# Substitutions in a nanobody against a calcineurin-like phosphoesterase domain

The surface covered by the nanobody was a largely hydrophobic patch of the target, formed by an exposed strand and a nearby helix, with charged loop residues at its margins. The target was a calcineurin-like phosphoesterase domain-containing protein, of which the sequence below may represent a single domain. All structures here were computed, and every outcome reflects a prediction about the interface rather than a measured affinity.

Target sequence: MNAPSHYIFTHKGVDKVVCAHAGIRDDFIGKENKRIKDFCRYGDVAGMDEKGKPIRKDWFLQHQGNLCIVWGHDPKPEPLIVNNTINIDQGLVFGGKLTAYRYPENTFEFVHAIKNYSGKVEDNPLNKKD

Starting nanobody (VHH) sequence: QVQLVESGGGLVQPGGSLRLSCAASGSVADFDKMGWYRQAPGEQRESVASMDKDGTTDYADSVKGRFTISRDNAKNTVALQMNSLKPEDTAVYYCHALLRRGIILDPYWGQGTQVTVSS

Residues are numbered sequentially along each chain, with no antibody numbering scheme.

In the starting model, the binder's CDR3 loop lay along the target strand, with Ile103 and Leu105 making backbone hydrogen bonds to target Ile81. Binder His96, Pro107 and framework Trp109 gathered around Leu61 in the target helix. Elsewhere in the framework, Gln44 rested against target Arg25, and Arg45 formed a hydrogen bond involving the backbone with target Gln62. In CDR2, Asp52 and Asp54 formed salt bridges with Lys129, near the end of the target chain.

Each mutant was built on, and compared with, the working design, meaning the best sequence found up to that point.

## L105M

The L105M mutant ranked worse than the starting design. Leu105, in CDR3, had rested its side chain against target Leu80 and Val82 while its backbone paired with Ile81. With methionine there, the complex could not be modelled with confidence. Methionine is hydrophobic and similar in size, but it is unbranched and more flexible, so the site may depend on the shape of leucine as well as its greasiness. Leu105 was kept.

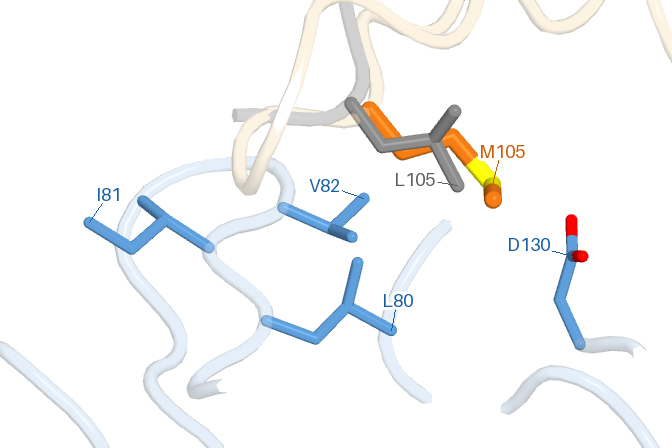
L105M beside target Leu80, Ile81, Val82 and Asp130, with the old side chain in gray, the new one in orange and the target's residues in blue. Each close-up shows one of several predicted models, with close polar atoms joined by dashes; the description keeps to bonds found in a majority of the models.

## D52P

D52P was predicted to be tolerated, with no real change in rank. The CDR2 aspartate had formed a salt bridge with target Lys129, whereas the proline made no lasting contact with the target. The bridge from binder Asp54 to the same lysine disappeared too. Losing these at no evident cost suggested that they contributed little, as is common for charge pairs exposed to water. The substitution was not carried forward.

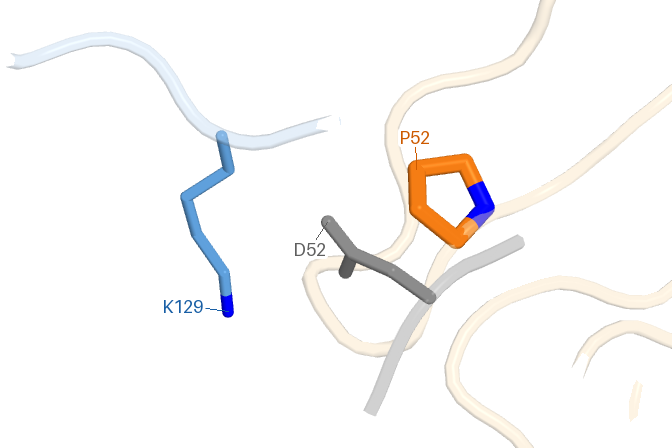
D52P shown with target Lys129.

## P107L

P107L scored far below the working design. Pro107, late in CDR3, had sat against target Leu61 and Val82, where the helix and strand come together, and the leucine mutant yielded no reliable binding arrangement. Proline offers a compact nonpolar ring and also restricts the backbone. Leucine is larger and lifts that restriction, either of which could have unsettled the loop. Pro107 stayed.

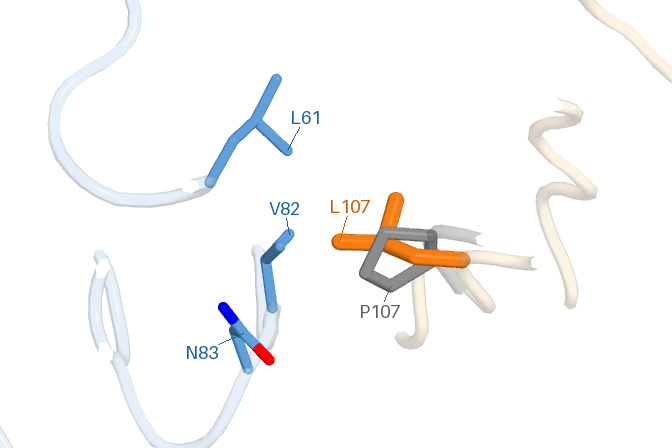
P107L among target Leu61, Val82 and Asn83.

## I103T

The I103T substitution was predicted to be severely damaging. Ile103, in CDR3, had covered target Pro79, Ile81 and Phe108 and made a backbone hydrogen bond with Ile81. The threonine mutant could not be placed confidently on the target. Threonine keeps the branching of isoleucine but is smaller and carries a hydroxyl, so it probably offered too little nonpolar surface to this hydrophobic patch. It was discarded.

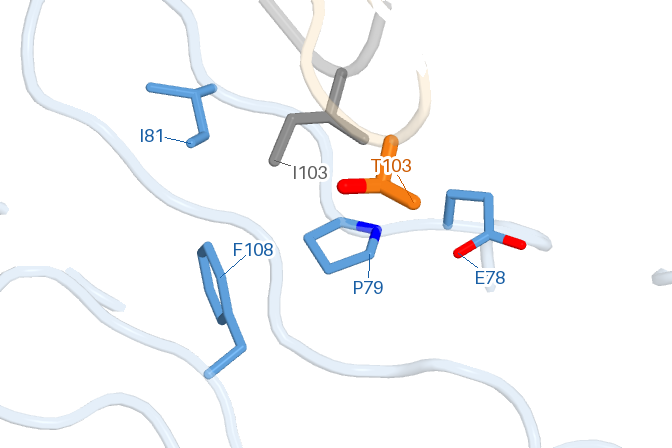
I103T with target Glu78, Pro79, Ile81 and Phe108.

## I104Y

With I104Y, the mutant scored above the working design. Ile104, the next residue along CDR3, had leaned on target Ile81, and the tyrosine did the same, so the contacts alone did not explain the gain. One possibility is that a flat aromatic ring covered Ile81 better while leaving its hydroxyl in water. Tyr104 became part of the working design.

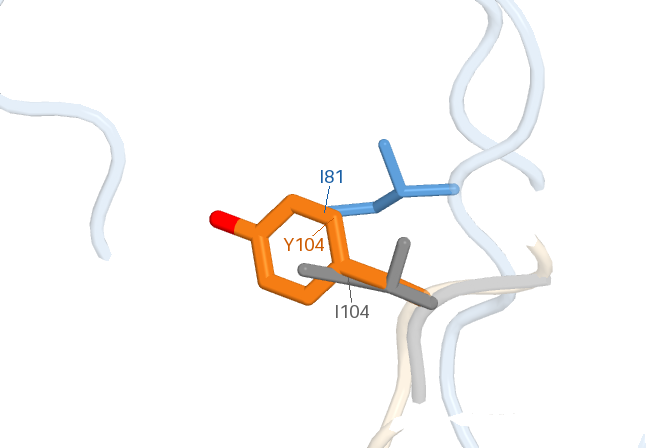
I104Y next to target Ile81.

## L105A

L105A ranked worse than the working design, which now carried Tyr104. Leucine had contacted target Leu80 and Val82, and with alanine no dependable model of the complex emerged. Alanine can in principle make the same backbone hydrogen bond to Ile81, but its methyl group fills little of the space that leucine occupied. Taken with the methionine result, this suggested that both size and shape mattered at position 105. The leucine remained.

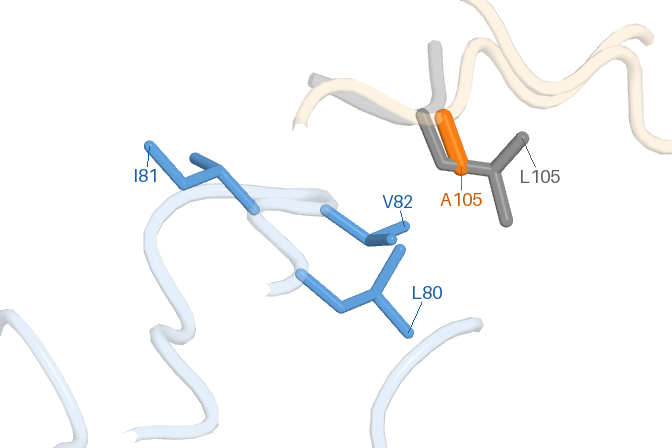
L105A alongside target Leu80, Ile81 and Val82.

## I103W

I103W was predicted to be advantageous. In the working design, Ile103 touched target Pro79 and Ile81. Tryptophan kept those contacts and the backbone hydrogen bond with Ile81, and it extended to target Glu78, Phe108 and Phe110.

The broad indole ring seemed to suit a patch that isoleucine had only partly covered, reaching phenylalanines that make natural partners for an aromatic side chain. This reading also fitted the heavy loss with the smaller, more polar threonine. Trp103 joined Tyr104 in the working design.

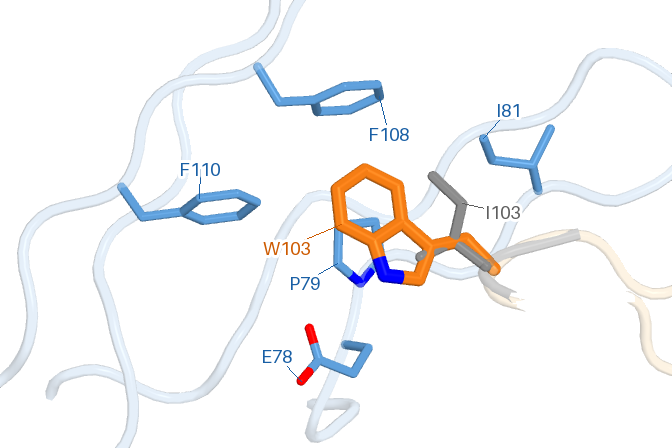
I103W with target Glu78, Pro79, Ile81, Phe108 and Phe110.

## D54Y

The D54Y mutant scored level with the working design. In CDR2, the salt bridge from Asp54 to target Lys129 gave way to tyrosine lying against Lys129 and Asp130. Elsewhere, binder Lys33 gained a salt bridge with target Asp58, and binder Leu98 came into contact with target Leu61. These changes brought no net benefit, again suggesting that the charge pairing with Lys129 was replaceable. Asp54 was retained.

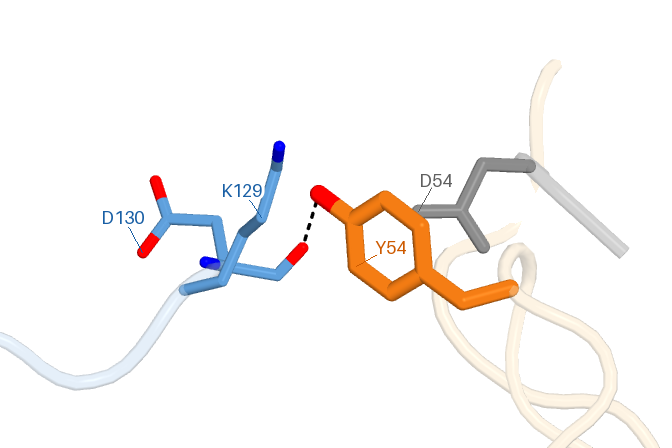
D54Y near target Lys129 and Asp130.

## T56R

T56R left the ranking essentially unchanged. Thr56, in CDR2, had only grazed target Lys129, and arginine came no closer to a substantial contact. A long, charged side chain at the rim of an interface can often point into water, which may be why it made so little difference. The working design kept Thr56.

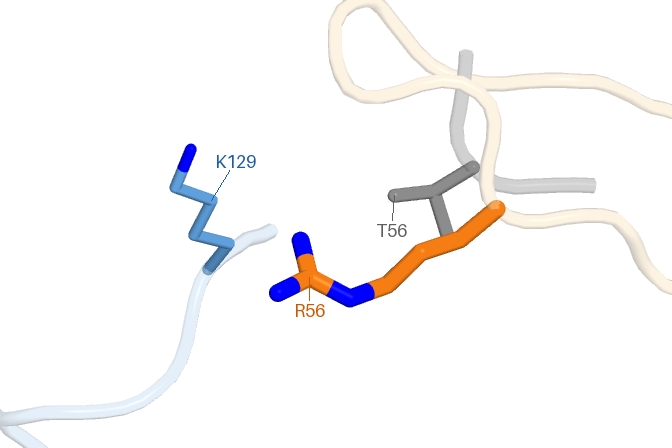
T56R shown with target Lys129.

## P107R

P107R scored below the working design. Pro107 had by now been in contact with target Leu61, Val82 and Asn83. Arginine still lay against Leu61 and Asn83, and it added hydrogen bonds to the Leu61 backbone and to Asn83, but it lost Val82. Binder Lys33 also gained a salt bridge with target Asp58, binder Leu98 met Leu61, and Trp103 hydrogen-bonded to target Glu78.

The added polar contacts did not make up for replacing proline. As with leucine, the likely cost was its compact fit or its hold on the loop backbone, and the mutant was set aside.

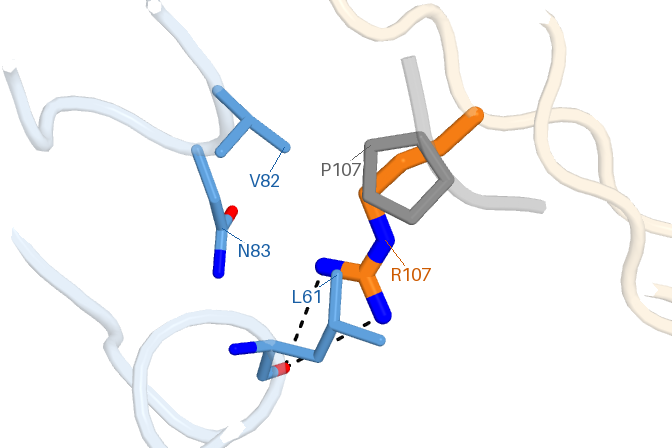
P107R among target Leu61, Val82 and Asn83.

## T56Q

T56Q was predicted to be neutral. The marginal contact between threonine and target Lys129 faded, and glutamine found no consistent partner. Binder Leu98 again settled against target Leu61, without lifting the rank. Position 56 appeared to lie too far out for this exchange of polar side chains to matter, and the substitution was not adopted.

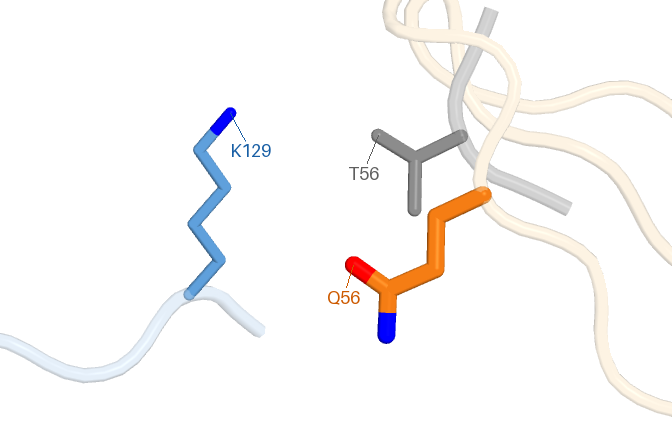
T56Q shown with target Lys129.

## H96I

The H96I mutant ranked better than the working design. His96, at the base of CDR3, had by this stage only brushed target Leu61, and isoleucine did likewise. Binder Leu98 gained a contact with Leu61, but that had also appeared in mutants that did not improve, so it was an incomplete explanation.

Isoleucine is nonpolar and favors extended backbone conformations. It may have steadied the base of the loop or made a better neighbor for the hydrophobic residues around Leu61, although the contacts did not establish either. Ile96 was carried forward with Trp103 and Tyr104.

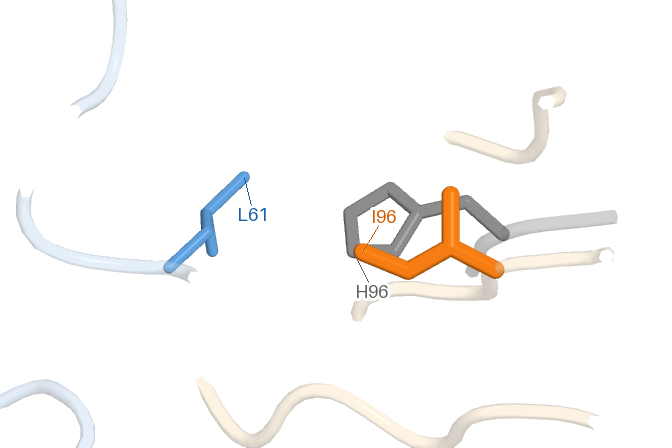
H96I beside target Leu61.

## T56R with Ile96 present

On this background, T56R ranked about even with the working design. Thr56 had no persistent target contact, while arginine lay against target Lys129 and brought like charges close together. The salt bridge from binder Asp52 to Lys129 was lost. Even this unfavorable-looking arrangement carried no clear penalty, consistent with a loosely held edge of the interface. Threonine was left in place.

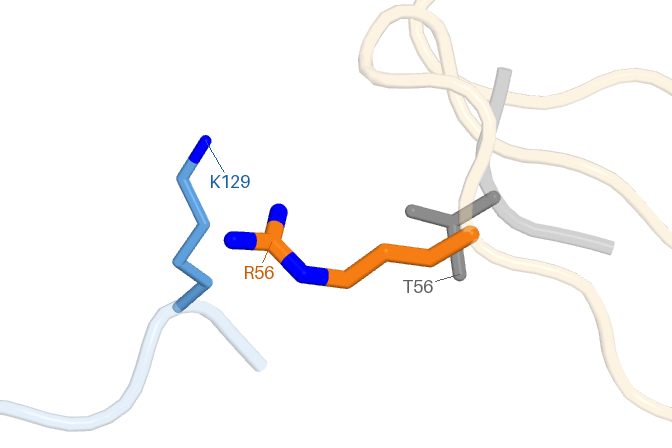
T56R with target Lys129, in the design carrying Ile96.

## P107W

P107W ranked far worse than the working design. The proline had nestled against target Leu61, Val82 and Asn83, and with tryptophan the prediction gave no trustworthy placement of the nanobody. The ring that had helped at position 103 may have been too bulky here. Since leucine, arginine and tryptophan were all larger than proline and all freed the backbone, crowding could not be separated from lost rigidity. Pro107 was kept.

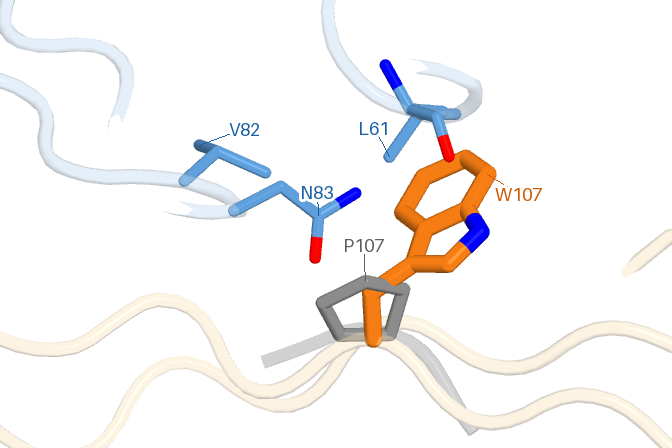
P107W laid onto the earlier design's pose, with target Leu61, Val82 and Asn83.

## A29S

A29S made no appreciable difference to the ranking. Neither the alanine nor the serine at this CDR1 position made sustained contact with the target, so the added hydroxyl had no evident partner there. The substitution was not taken up.

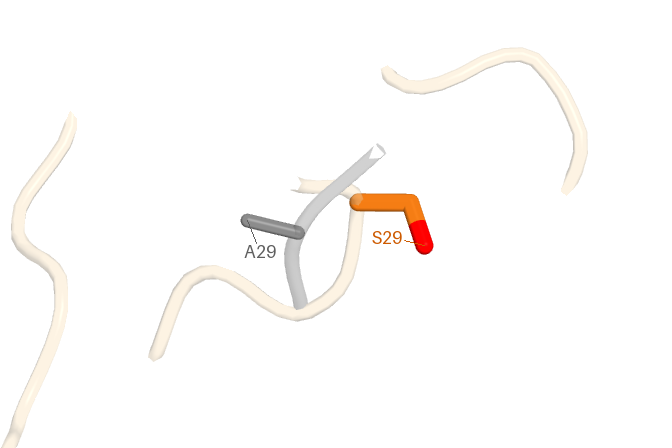
A29S, with no target residue close enough to be drawn.

## D54Y with Ile96 present

D54Y was predicted to be tolerated on this background too, scoring neither clearly above nor below the working design. Tyrosine rested against target Lys129 in place of the aspartate's salt bridge, and the bridge from binder Asp52 was lost as well. Charge pairing with this lysine once more appeared dispensable. With nothing gained, Asp54 stayed.

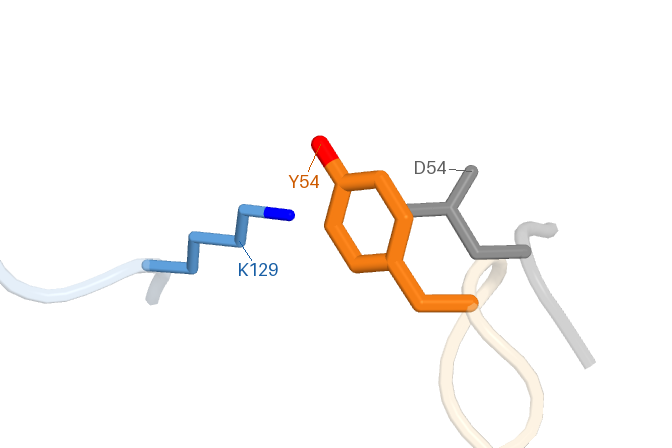
D54Y with target Lys129, in the design carrying Ile96.

## The final design and what the target favors

The best design overall was H96I+I103W+I104Y. It ranked far better than the start, although its predicted interface was only moderately confident.

Final nanobody sequence: QVQLVESGGGLVQPGGSLRLSCAASGSVADFDKMGWYRQAPGEQRESVASMDKDGTTDYADSVKGRFTISRDNAKNTVALQMNSLKPEDTAVYYCIALLRRGWYLDPYWGQGTQVTVSS

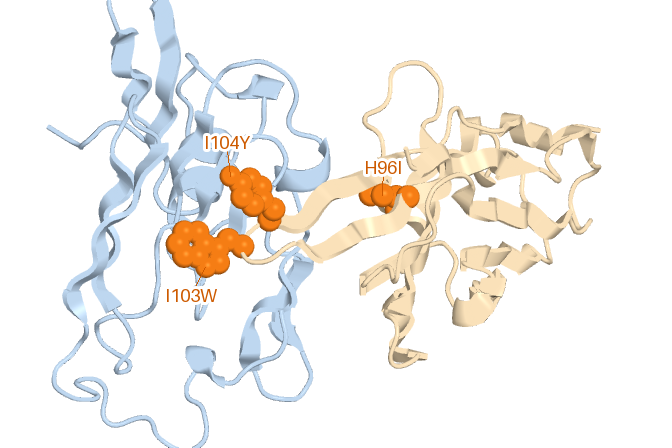
The whole final complex, with the target in pale blue, the binder in pale orange and the side chains that differ from the start as orange spheres.

In the final model, binder Leu98, Pro107 and Trp109 surrounded target Leu61. Binder Gln44 hydrogen-bonded to target Arg25, Arg45 kept its hydrogen bond with target Gln62, and Arg100 formed a salt bridge with target Asp130. Apart from Pro107, these residues were never substituted, so their importance was untested.

The predictions favored a binder whose CDR3 paired its backbone with target Ile81 and covered the surrounding hydrophobic surface. At position 103 they favored a large aromatic side chain, with tryptophan reaching from target Pro79 to Phe108 and Phe110. They also favored tyrosine at 104 over Ile81, leucine at 105 against Val82, and proline at 107 between Leu61 and Val82. Isoleucine was preferred to histidine at 96, for less certain reasons.

The changes to avoid, by these predictions, were a small polar residue at 103, methionine or alanine at 105, and a larger side chain in place of Pro107, even one that added hydrogen bonds. The substitutions tried in CDR1 and around target Lys129 neither helped nor hurt, leaving the fit of CDR3 against the strand and helix as the main influence on predicted binding.